The target was the hydrogenase maturation factor HypA from Sporomusaceae.

Target sequence: MHEMAIAQSILDIVLQTAADHGATRVNTIKLLIGEMTQIVPQSLEFGFTTLAAGTIAQHASLQIKIVPAQGKCNQCGYQFHIQCFMFSCPDCHSISIEILSGRELLVDALEVE

Starting binder sequence: RVYESEWRDENGEVRPRARILELPGGRRYIHLPLSLSQHRGKNGRWVPRELSEEEEEEIEEELEEEVEEFEEEEEEEEQ

Co-folded model of the target and the binder:
Amino acid sequence: MHEMAIAQSILDIVLQTAADHGATRVNTIKLLIGEMTQIVPQSLEFGFTTLAAGTIAQHASLQIKIVPAQGKCNQCGYQFHIQCFMFSCPDCHSISIEILSGRELLVDALEVE
Amino acid sequence: RVYESEWRDENGEVRPRARILELPGGRRYIHLPLSLSQHRGKNGRWVPRELSEEEEEEIEEELEEEVEEFEEEEEEEEQ
């Protein structure tokens, strides 16, 4: 299951980070998730809660921020929101597009005690 | 106060840094950020890094602003 594997990876990072910094409880986890990942926040939260049971992250609040998908045309420099099935720059029709954001999958910050 | 740590593993390729601001009540704010692909989860640890006085002041100022924003987001979720 895609979201369950991601939740496990997040938990591994969280627990390692908290332990290495001498924490006894994780209060909050901030996640940045790009919209191109197509991860459903509610499914991720459910998976994380299931996996975190019995750990110092058991009661942690997940703060999920969805990062918009943005691209830049390498030919003309036009920046735009990337929509489903977009293959070219909407302004100059070049297929040379740089993805500026929207593929993020990262643990941004923790609050611990 | 503020601390910085860096990720070290036996393979040694990626060395992301975490910045820690101590908060009232024994809490700590840890700013990573760390992508899931970079970490791979299991073969390293966070190790303290020395900071100059200039680095401490700069990082503290940045983190205090981030913590203020972070705490505002928590309050909104609770309401």

Every structure and outcome below came from a computer model of the interface, not from laboratory measurement.

## Mutant 1

The starting binder, the first parent sequence, received three swaps: Arg28 to Leu, Pro33 to Arg and Leu36 to Pro. Arg28 had hydrogen-bonded to the backbone of target His21 and Gly22, Pro33 had rested against target Asp108, and Leu36 had nestled among target Ile6, Ser9, Ile10, Ile13 and Leu105.

Predicted binding was essentially unchanged, and the parent stayed. Arg33 added a salt bridge to Asp108 and backbone hydrogen bonds, but Leu28 lost the bonds to His21 and Gly22, and Pro36 reached only Ser9 and Ile13. Gains and losses may have cancelled.

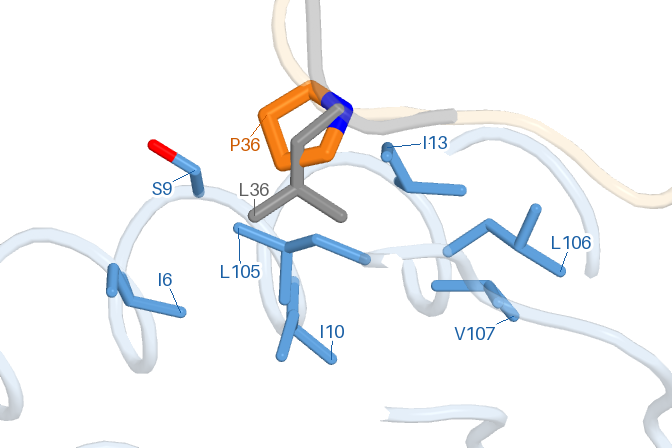
Leu36 to Pro near target Ile6, Ile10, Ile13 and Leu105, with the old side chain gray, the new one orange and target residues blue. Each close-up shows one of several predicted models, with close polar atoms joined by dashes; some don't hold up in repeat predictions, and the text doesn't count them.

## Mutant 2

Pro33 to Arg was paired with His39 to Phe, in a binder loop where histidine had touched target Ile13.

The mutant came out ahead in the prediction and became the parent sequence. Arg33 formed a salt bridge with target Asp108 and backbone hydrogen bonds with target Val107 and Asp108, while Phe39 covered Ile13 and target Gln16. Unlike proline, arginine has a backbone NH to offer a neighboring strand, and phenylalanine suits a nonpolar surface. Either could have helped.

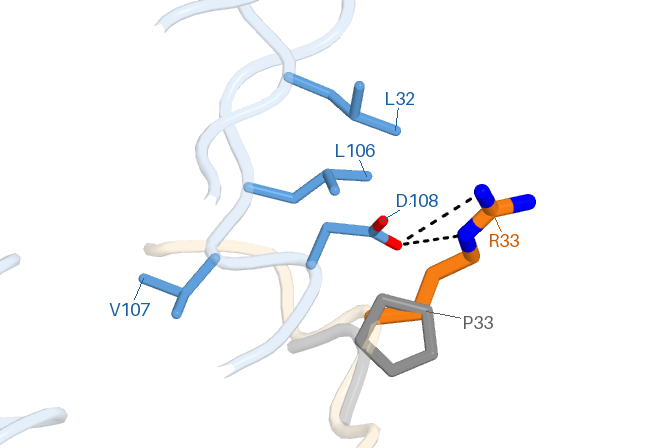
Pro33 to Arg beside target Leu106, Val107 and Asp108.

## Mutant 3

Tyr29 to Phe altered a strand residue lying against target Ala109, and Arg45 to Lys altered one that only grazed target Gln16 and Asp20.

The prediction hardly moved, so neither swap was kept. Both new residues made the same contacts as the old, suggesting that the tyrosine hydroxyl contributed little.

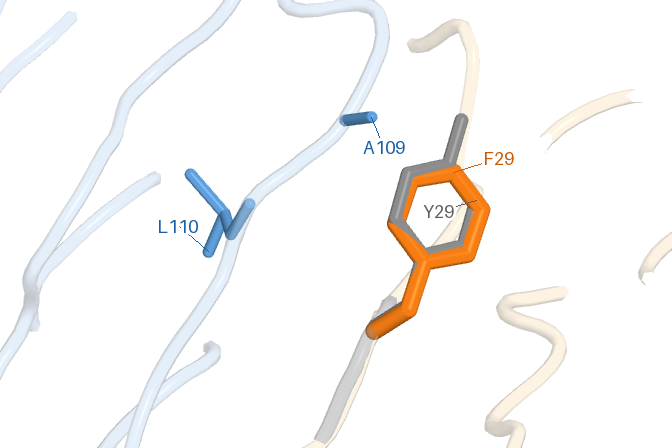
Tyr29 to Phe beside target Ala109 and Leu110.

## Mutant 4

The swaps were Leu32 to Gly, Leu34 to Ile and Gly41 to Asp. Leu32 had lain against target Thr17, Val107 and Leu110, Leu34 against target Ile13, and Gly41 just within reach of target Gln16.

A large predicted loss followed, and the parent stood. Ile34 preserved the contacts of leucine, and Asp41 made no lasting ones. Gly32 kept its backbone bond to target Asp108 but had no side chain to bury, making lost hydrophobic packing the likeliest cause.

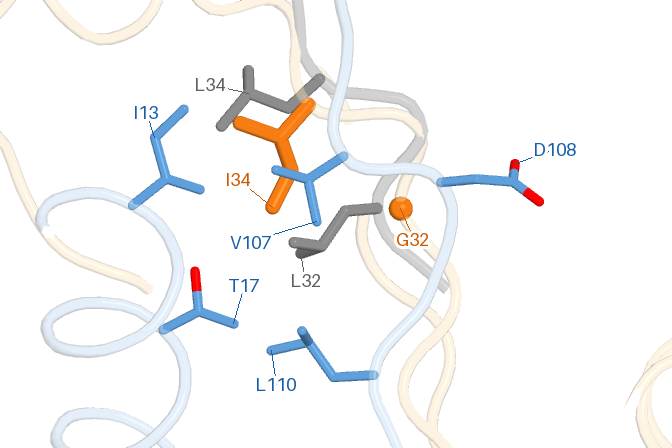
Leu32 to Gly and Leu34 to Ile near target Ile13, Thr17, Val107 and Leu110.

## Mutant 5

Leu23 to Ala, Leu32 to Tyr and Phe39 to Val came together. Leu23 had merely brushed target Glu111, whereas Leu32 occupied the site by target Val107 and Leu110, and Phe39 covered target Ile13 and Gln16.

Predicted binding was far weaker, and the mutant was discarded. The model could not place the binder reliably, leaving no contacts to interpret. Tyrosine may have been too bulky, though the other swaps could share the blame.

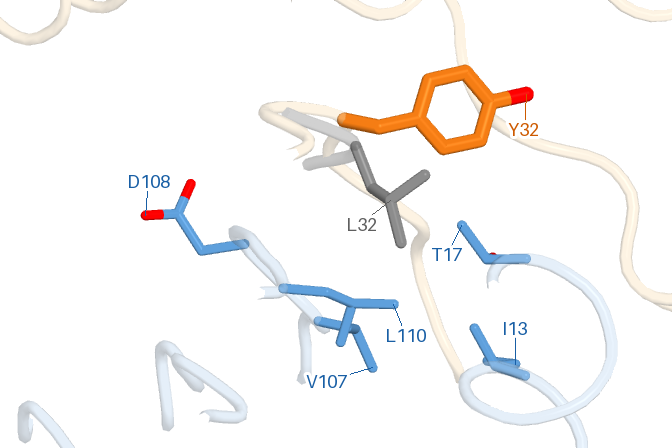
Leu32 to Tyr near target Thr17, Val107 and Leu110.

## Mutant 6

This mutant combined Arg28 to Val, Tyr29 to Phe and Leu34 to Met. The old strand residues had contacted target His21 and Val112, target Ala109, and target Ile13, respectively.

It came out level with the parent, which was retained. Val28 lost the bond to His21 but kept its backbone pairing with Val112, while Phe29 and Met34 matched their predecessors. Backbone hydrogen bonds do not require a particular side chain, which probably explained the tolerance.

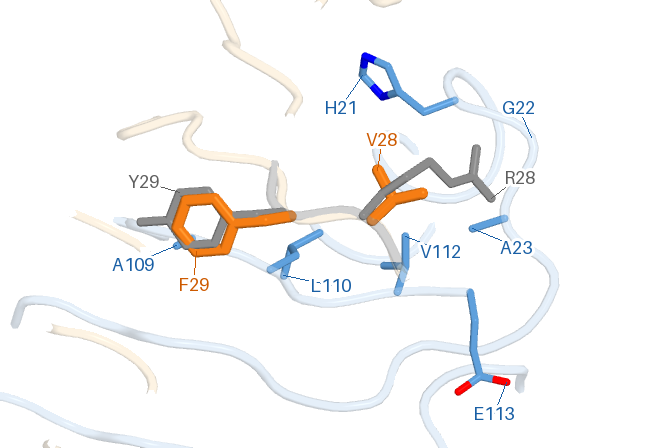
Arg28 to Val and Tyr29 to Phe near target His21, Ala109 and Val112.

## Mutant 7

Arg27 to Gln replaced the salt-bridge partner of target Glu111. Leu32 to Asn and Phe39 to Tyr replaced the residues against target Val107 and Ile13, respectively.

The mutant fell far behind in the prediction and was dropped. No trustworthy binding arrangement emerged. A polar amide is costly to bury among hydrocarbons, so Asn32 was a plausible cause, though not an isolated one.

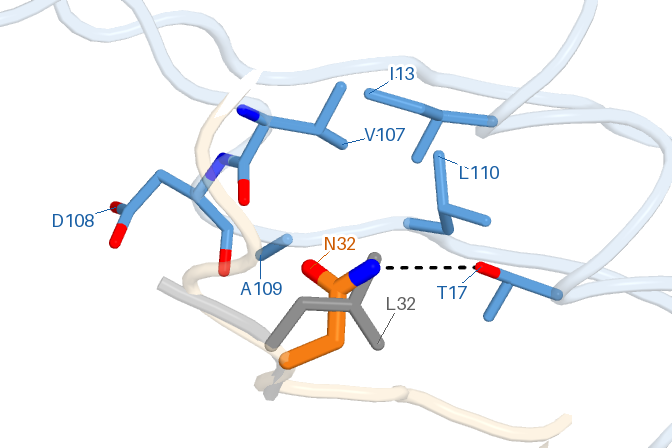
Leu32 to Asn near target Thr17, Val107 and Leu110.

## Mutant 8

Tyr29 to Gln, Phe39 to Trp and Arg45 to Leu changed residues that had touched target Ala109, target Ile13 and Gln16, and, faintly, target Gln16 and Asp20.

The result was a predicted loss, leaving the parent in place. Trp39 and Leu45 kept the old contacts, but Gln29 shifted to target Glu111. Binder Leu32 lost target Thr17 and Leu110, and binder Glu66 approached the similarly charged target Asp108. Losing the ring at position 29 may have unsettled this region.

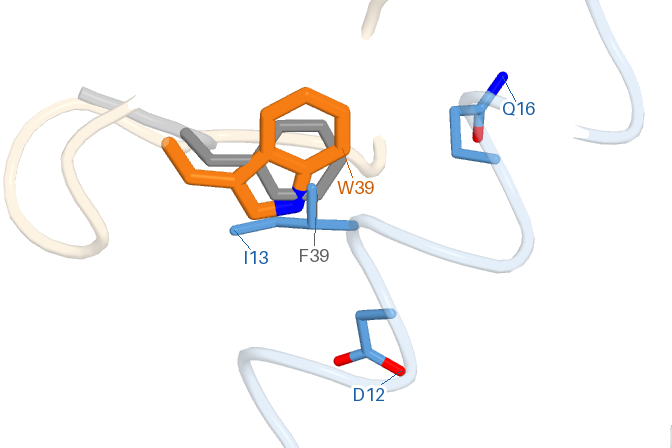
Phe39 to Trp beside target Asp12, Ile13 and Gln16.

## Mutant 9

Tyr29 to Phe, next to target Ala109, was combined with Glu77 to Gln, at a position in the binder's helix with no persistent target contact.

Predicted binding was stronger, and both swaps entered the parent sequence. Phe29 still met Ala109, Gln77 lay against target Gln63, and binder Glu73 gained a salt bridge to target Lys65. Since Phe29 had appeared in two level mutants, removing a charge from the very acidic helix was the likelier explanation.

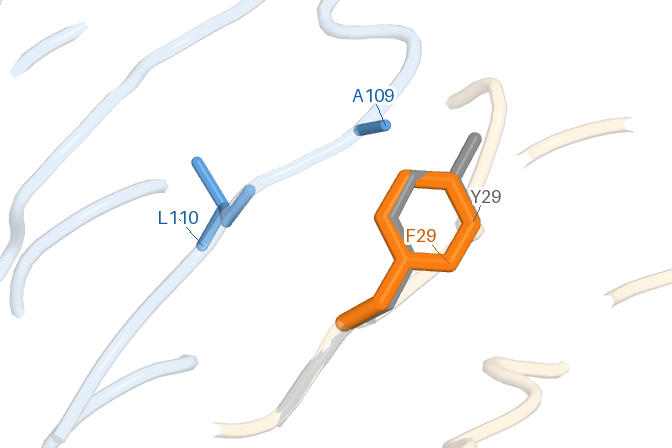
Tyr29 to Phe next to target Ala109 and Leu110.

## Mutant 10

Ala18 to Pro changed a strand residue at the fringe of target His21. Phe39 to Met replaced a ring that now spanned target Asp12, Ile13 and Gln16.

There was no clear predicted change, and the parent stayed. Pro18 made no stable contact, and Met39 touched only Ile13. Covering that isoleucine with a sizable nonpolar group may have been enough.

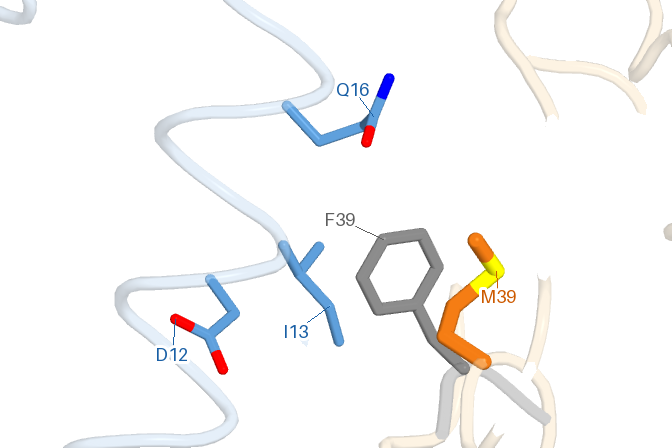
Phe39 to Met beside target Asp12, Ile13 and Gln16.

## Mutant 11

Leu21 to Met involved a residue with no regular target partner. Arg33 to Pro reversed the swap that had linked this position to target Val107 and Asp108.

The prediction was about even, and neither swap was adopted. Met21 remained uninvolved, while Pro33 leaned on Asp108 without the salt bridge or backbone bonds. Those links appeared dispensable here, hinting that Phe39 had mattered more in mutant 2.

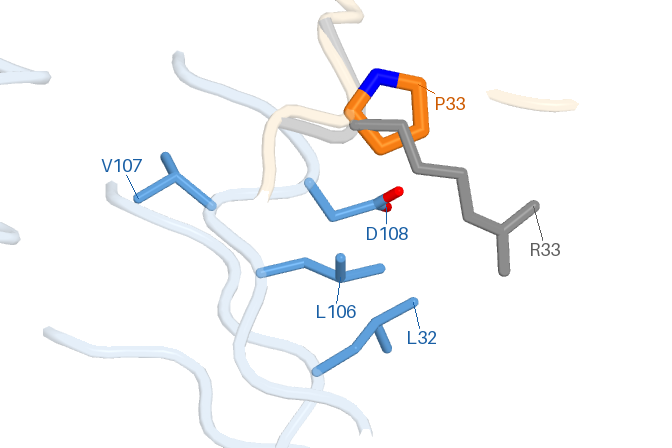
Arg33 to Pro beside target Leu106, Val107 and Asp108.

## Mutant 12

Arg45 to Lys, at the edge of target Gln16 and Asp20, accompanied Gln77 to Arg, where glutamine had met target Gln63.

Predicted binding held steady, as did the parent sequence. Lys45 stayed peripheral, and Arg77 hydrogen-bonded to target Ser61. Position 77 seemed to accept either a neutral or a positive polar residue.

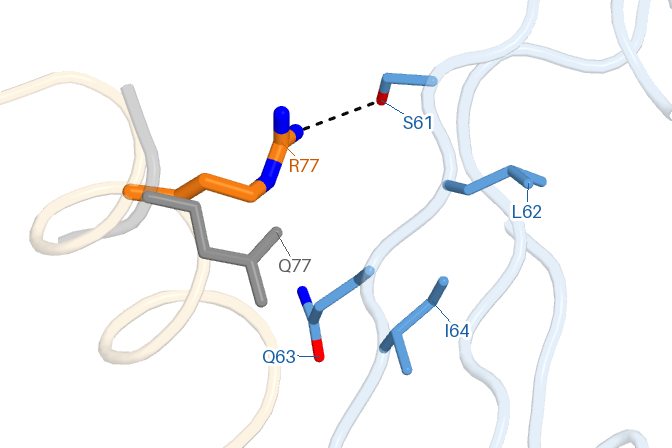
Gln77 to Arg near target Ser61 and Gln63.

## Mutant 13

The swaps were His31 to Arg, Glu50 to Pro and Glu74 to Gln. His31 had touched target Asp108, and the loop residue Glu50 had no steady partner. Glu74 had hydrogen-bonded to target Thr28 while sitting near the negative target Glu111.

A predicted gain made this the parent sequence. Gln74 kept the Thr28 bond without the repulsion, although binder Glu71 now lay near Glu111. Arg31 only skimmed Asp108 and target Ala109, and Pro50 stayed clear of the target. All three swaps made the binder less negative, which may have suited the acidic target strand.

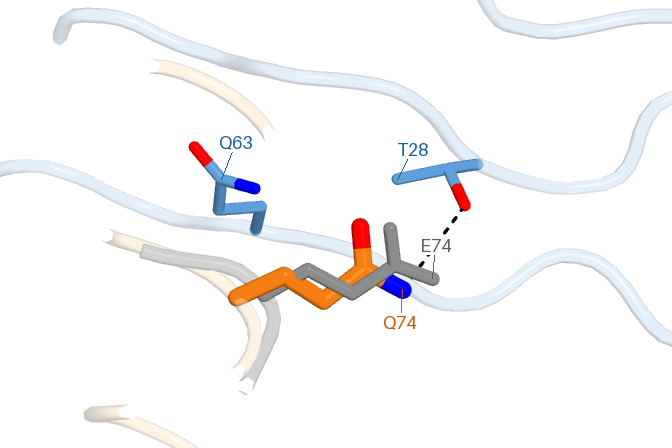
Glu74 to Gln near target Thr28 and Gln63.

## Mutant 14

Ile20 to Ser, Leu32 to Pro and Leu34 to Met were made together. Ile20 had contacted target His21, and Leu34 target Ile13. Leu32 had filled its usual site and bonded through its backbone to target Asp108.

This mutant came out behind in the prediction and was set aside. Ser20 lost His21, while Met34 held Ile13. Pro32, lacking a backbone NH, lost the Asp108 bond, and it no longer reached target Val107 or Leu110. Strand pairing and packing probably both suffered.

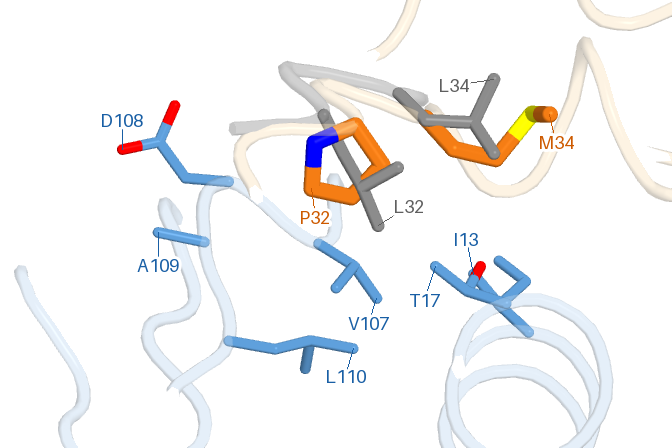
Leu32 to Pro and Leu34 to Met near target Ile13, Val107, Asp108 and Leu110.

## Mutant 15

Leu32 to Pro and Leu34 to Met recurred with Arg28 to Thr, which replaced the residue bonded to target His21, Gly22 and Val112.

Predicted binding was again weaker, and the parent remained. Thr28 kept only its ties to Val112, and Pro32 touched only target Thr17. Because mutant 6 had tolerated both Met34 and the loss of Arg28, proline was the likeliest culprit.

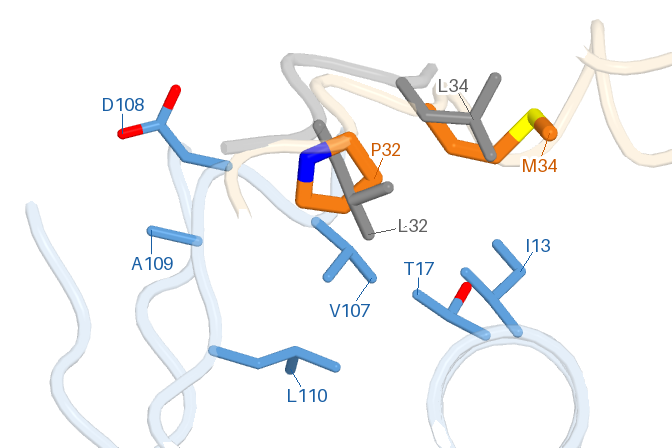
Leu32 to Pro and Leu34 to Met near target Ile13, Thr17 and Val107.

## Mutant 16

Leu36 to Arg changed the residue in the patch around target Ile10, Ile13 and Leu105. Glu73 to Tyr changed the salt-bridge partner of target Lys30 and Lys65.

The pair gave a predicted loss and was not kept. Arg36 hydrogen-bonded to target Ser9 but lost Ile10, Ile13 and the backbone bond to Leu105. Tyr73 traded the salt bridges for contact with target Gln63. Either a charge in a nonpolar patch or the lost ion pairs could have been responsible.

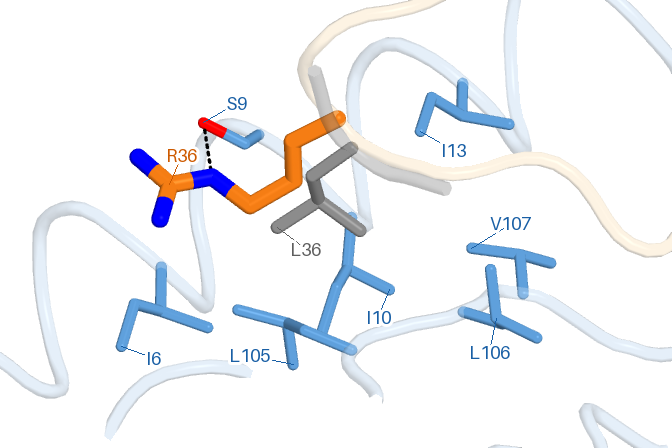
Leu36 to Arg near target Ser9, Ile10, Ile13 and Leu105.

## Mutant 17

Leu34 to Gly and Leu36 to Phe altered two residues covering target Ile13. Phe70 to Leu altered a helix residue against target Thr28, Lys30, Gln63 and Glu111.

The mutant finished far behind in the prediction and was rejected. Gly34 lost Ile13 and its backbone bond to target Val107, and Leu70 lost Glu111. Phe36 shifted away from Ile13 toward target Leu106 and Val107. Flexible glycine probably loosened the strand while helping to uncover Ile13.

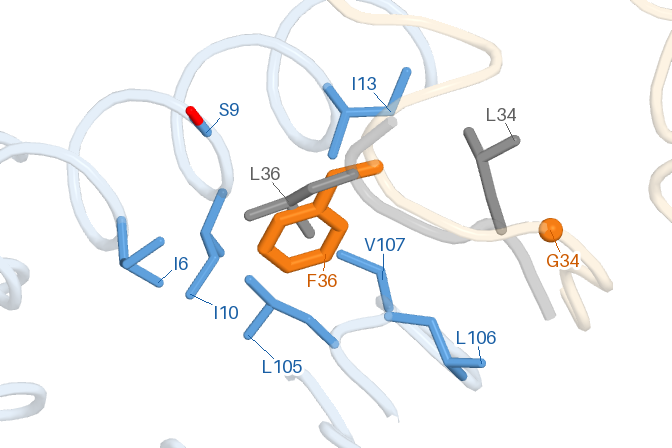
Leu34 to Gly and Leu36 to Phe near target Ile13, Leu105 and Val107.

## Mutant 18

Phe29 to Asn, Arg33 to Pro and Leu34 to Glu changed the residues contacting target Ala109, target Val107 and Asp108, and target Ile13 and Val107, respectively.

Predicted binding was much weaker, and the parent stood. All three new residues made only glancing contact, and the backbone bonds at positions 33 and 34 vanished. As Pro33 had been tolerated before, the charged Glu34 was the stronger suspect, perhaps together with Asn29.

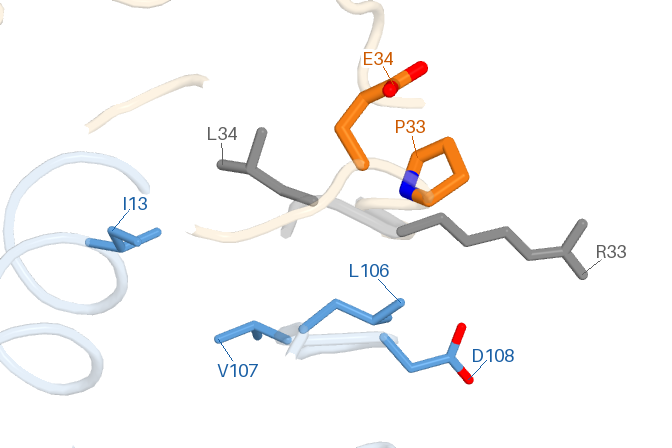
Arg33 to Pro and Leu34 to Glu near target Ile13, Val107 and Asp108.

## What the target favored

The best design was mutant 13, which came out far ahead of the start in the prediction. It carried Tyr29 to Phe, His31 to Arg, Pro33 to Arg, His39 to Phe, Glu50 to Pro, Glu74 to Gln and Glu77 to Gln.

Final binder sequence: RVYESEWRDENGEVRPRARILELPGGRRFIRLRLSLSQFRGKNGRWVPRPLSEEEEEEIEEELEEEVEEFEEEQEEQEQ

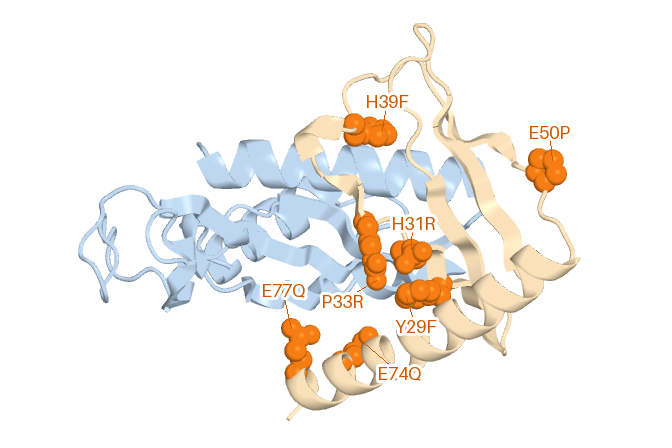
The final complex, with the target pale blue, the binder pale orange and side chains that differ from the start as orange spheres.

The predictions favored a binder whose backbone paired with the target strand from Leu105 to Val112 while nonpolar side chains covered the adjacent helix. Binder Leu32 appeared central, as every mutant replacing it fell behind, though always with other swaps present. Position 34 accepted leucine or methionine against target Ile13. Leucine served at 36, phenylalanine or methionine at 39, and an aromatic ring at 29. Binder Ile30 and Trp46 lay against target Thr17 and His21 but were never varied, while positions 28, 33 and 45 were forgiving.

In the binder's helix, the predictions favored uncharged glutamine at 74 and 77, with Phe70 retained and Glu73 facing target Lys30 and Lys65. They argued against glycine, proline, asparagine or tyrosine at 32, glycine at 34, charges at 34 or 36, and surplus negative charge near target Asp108 and Glu111.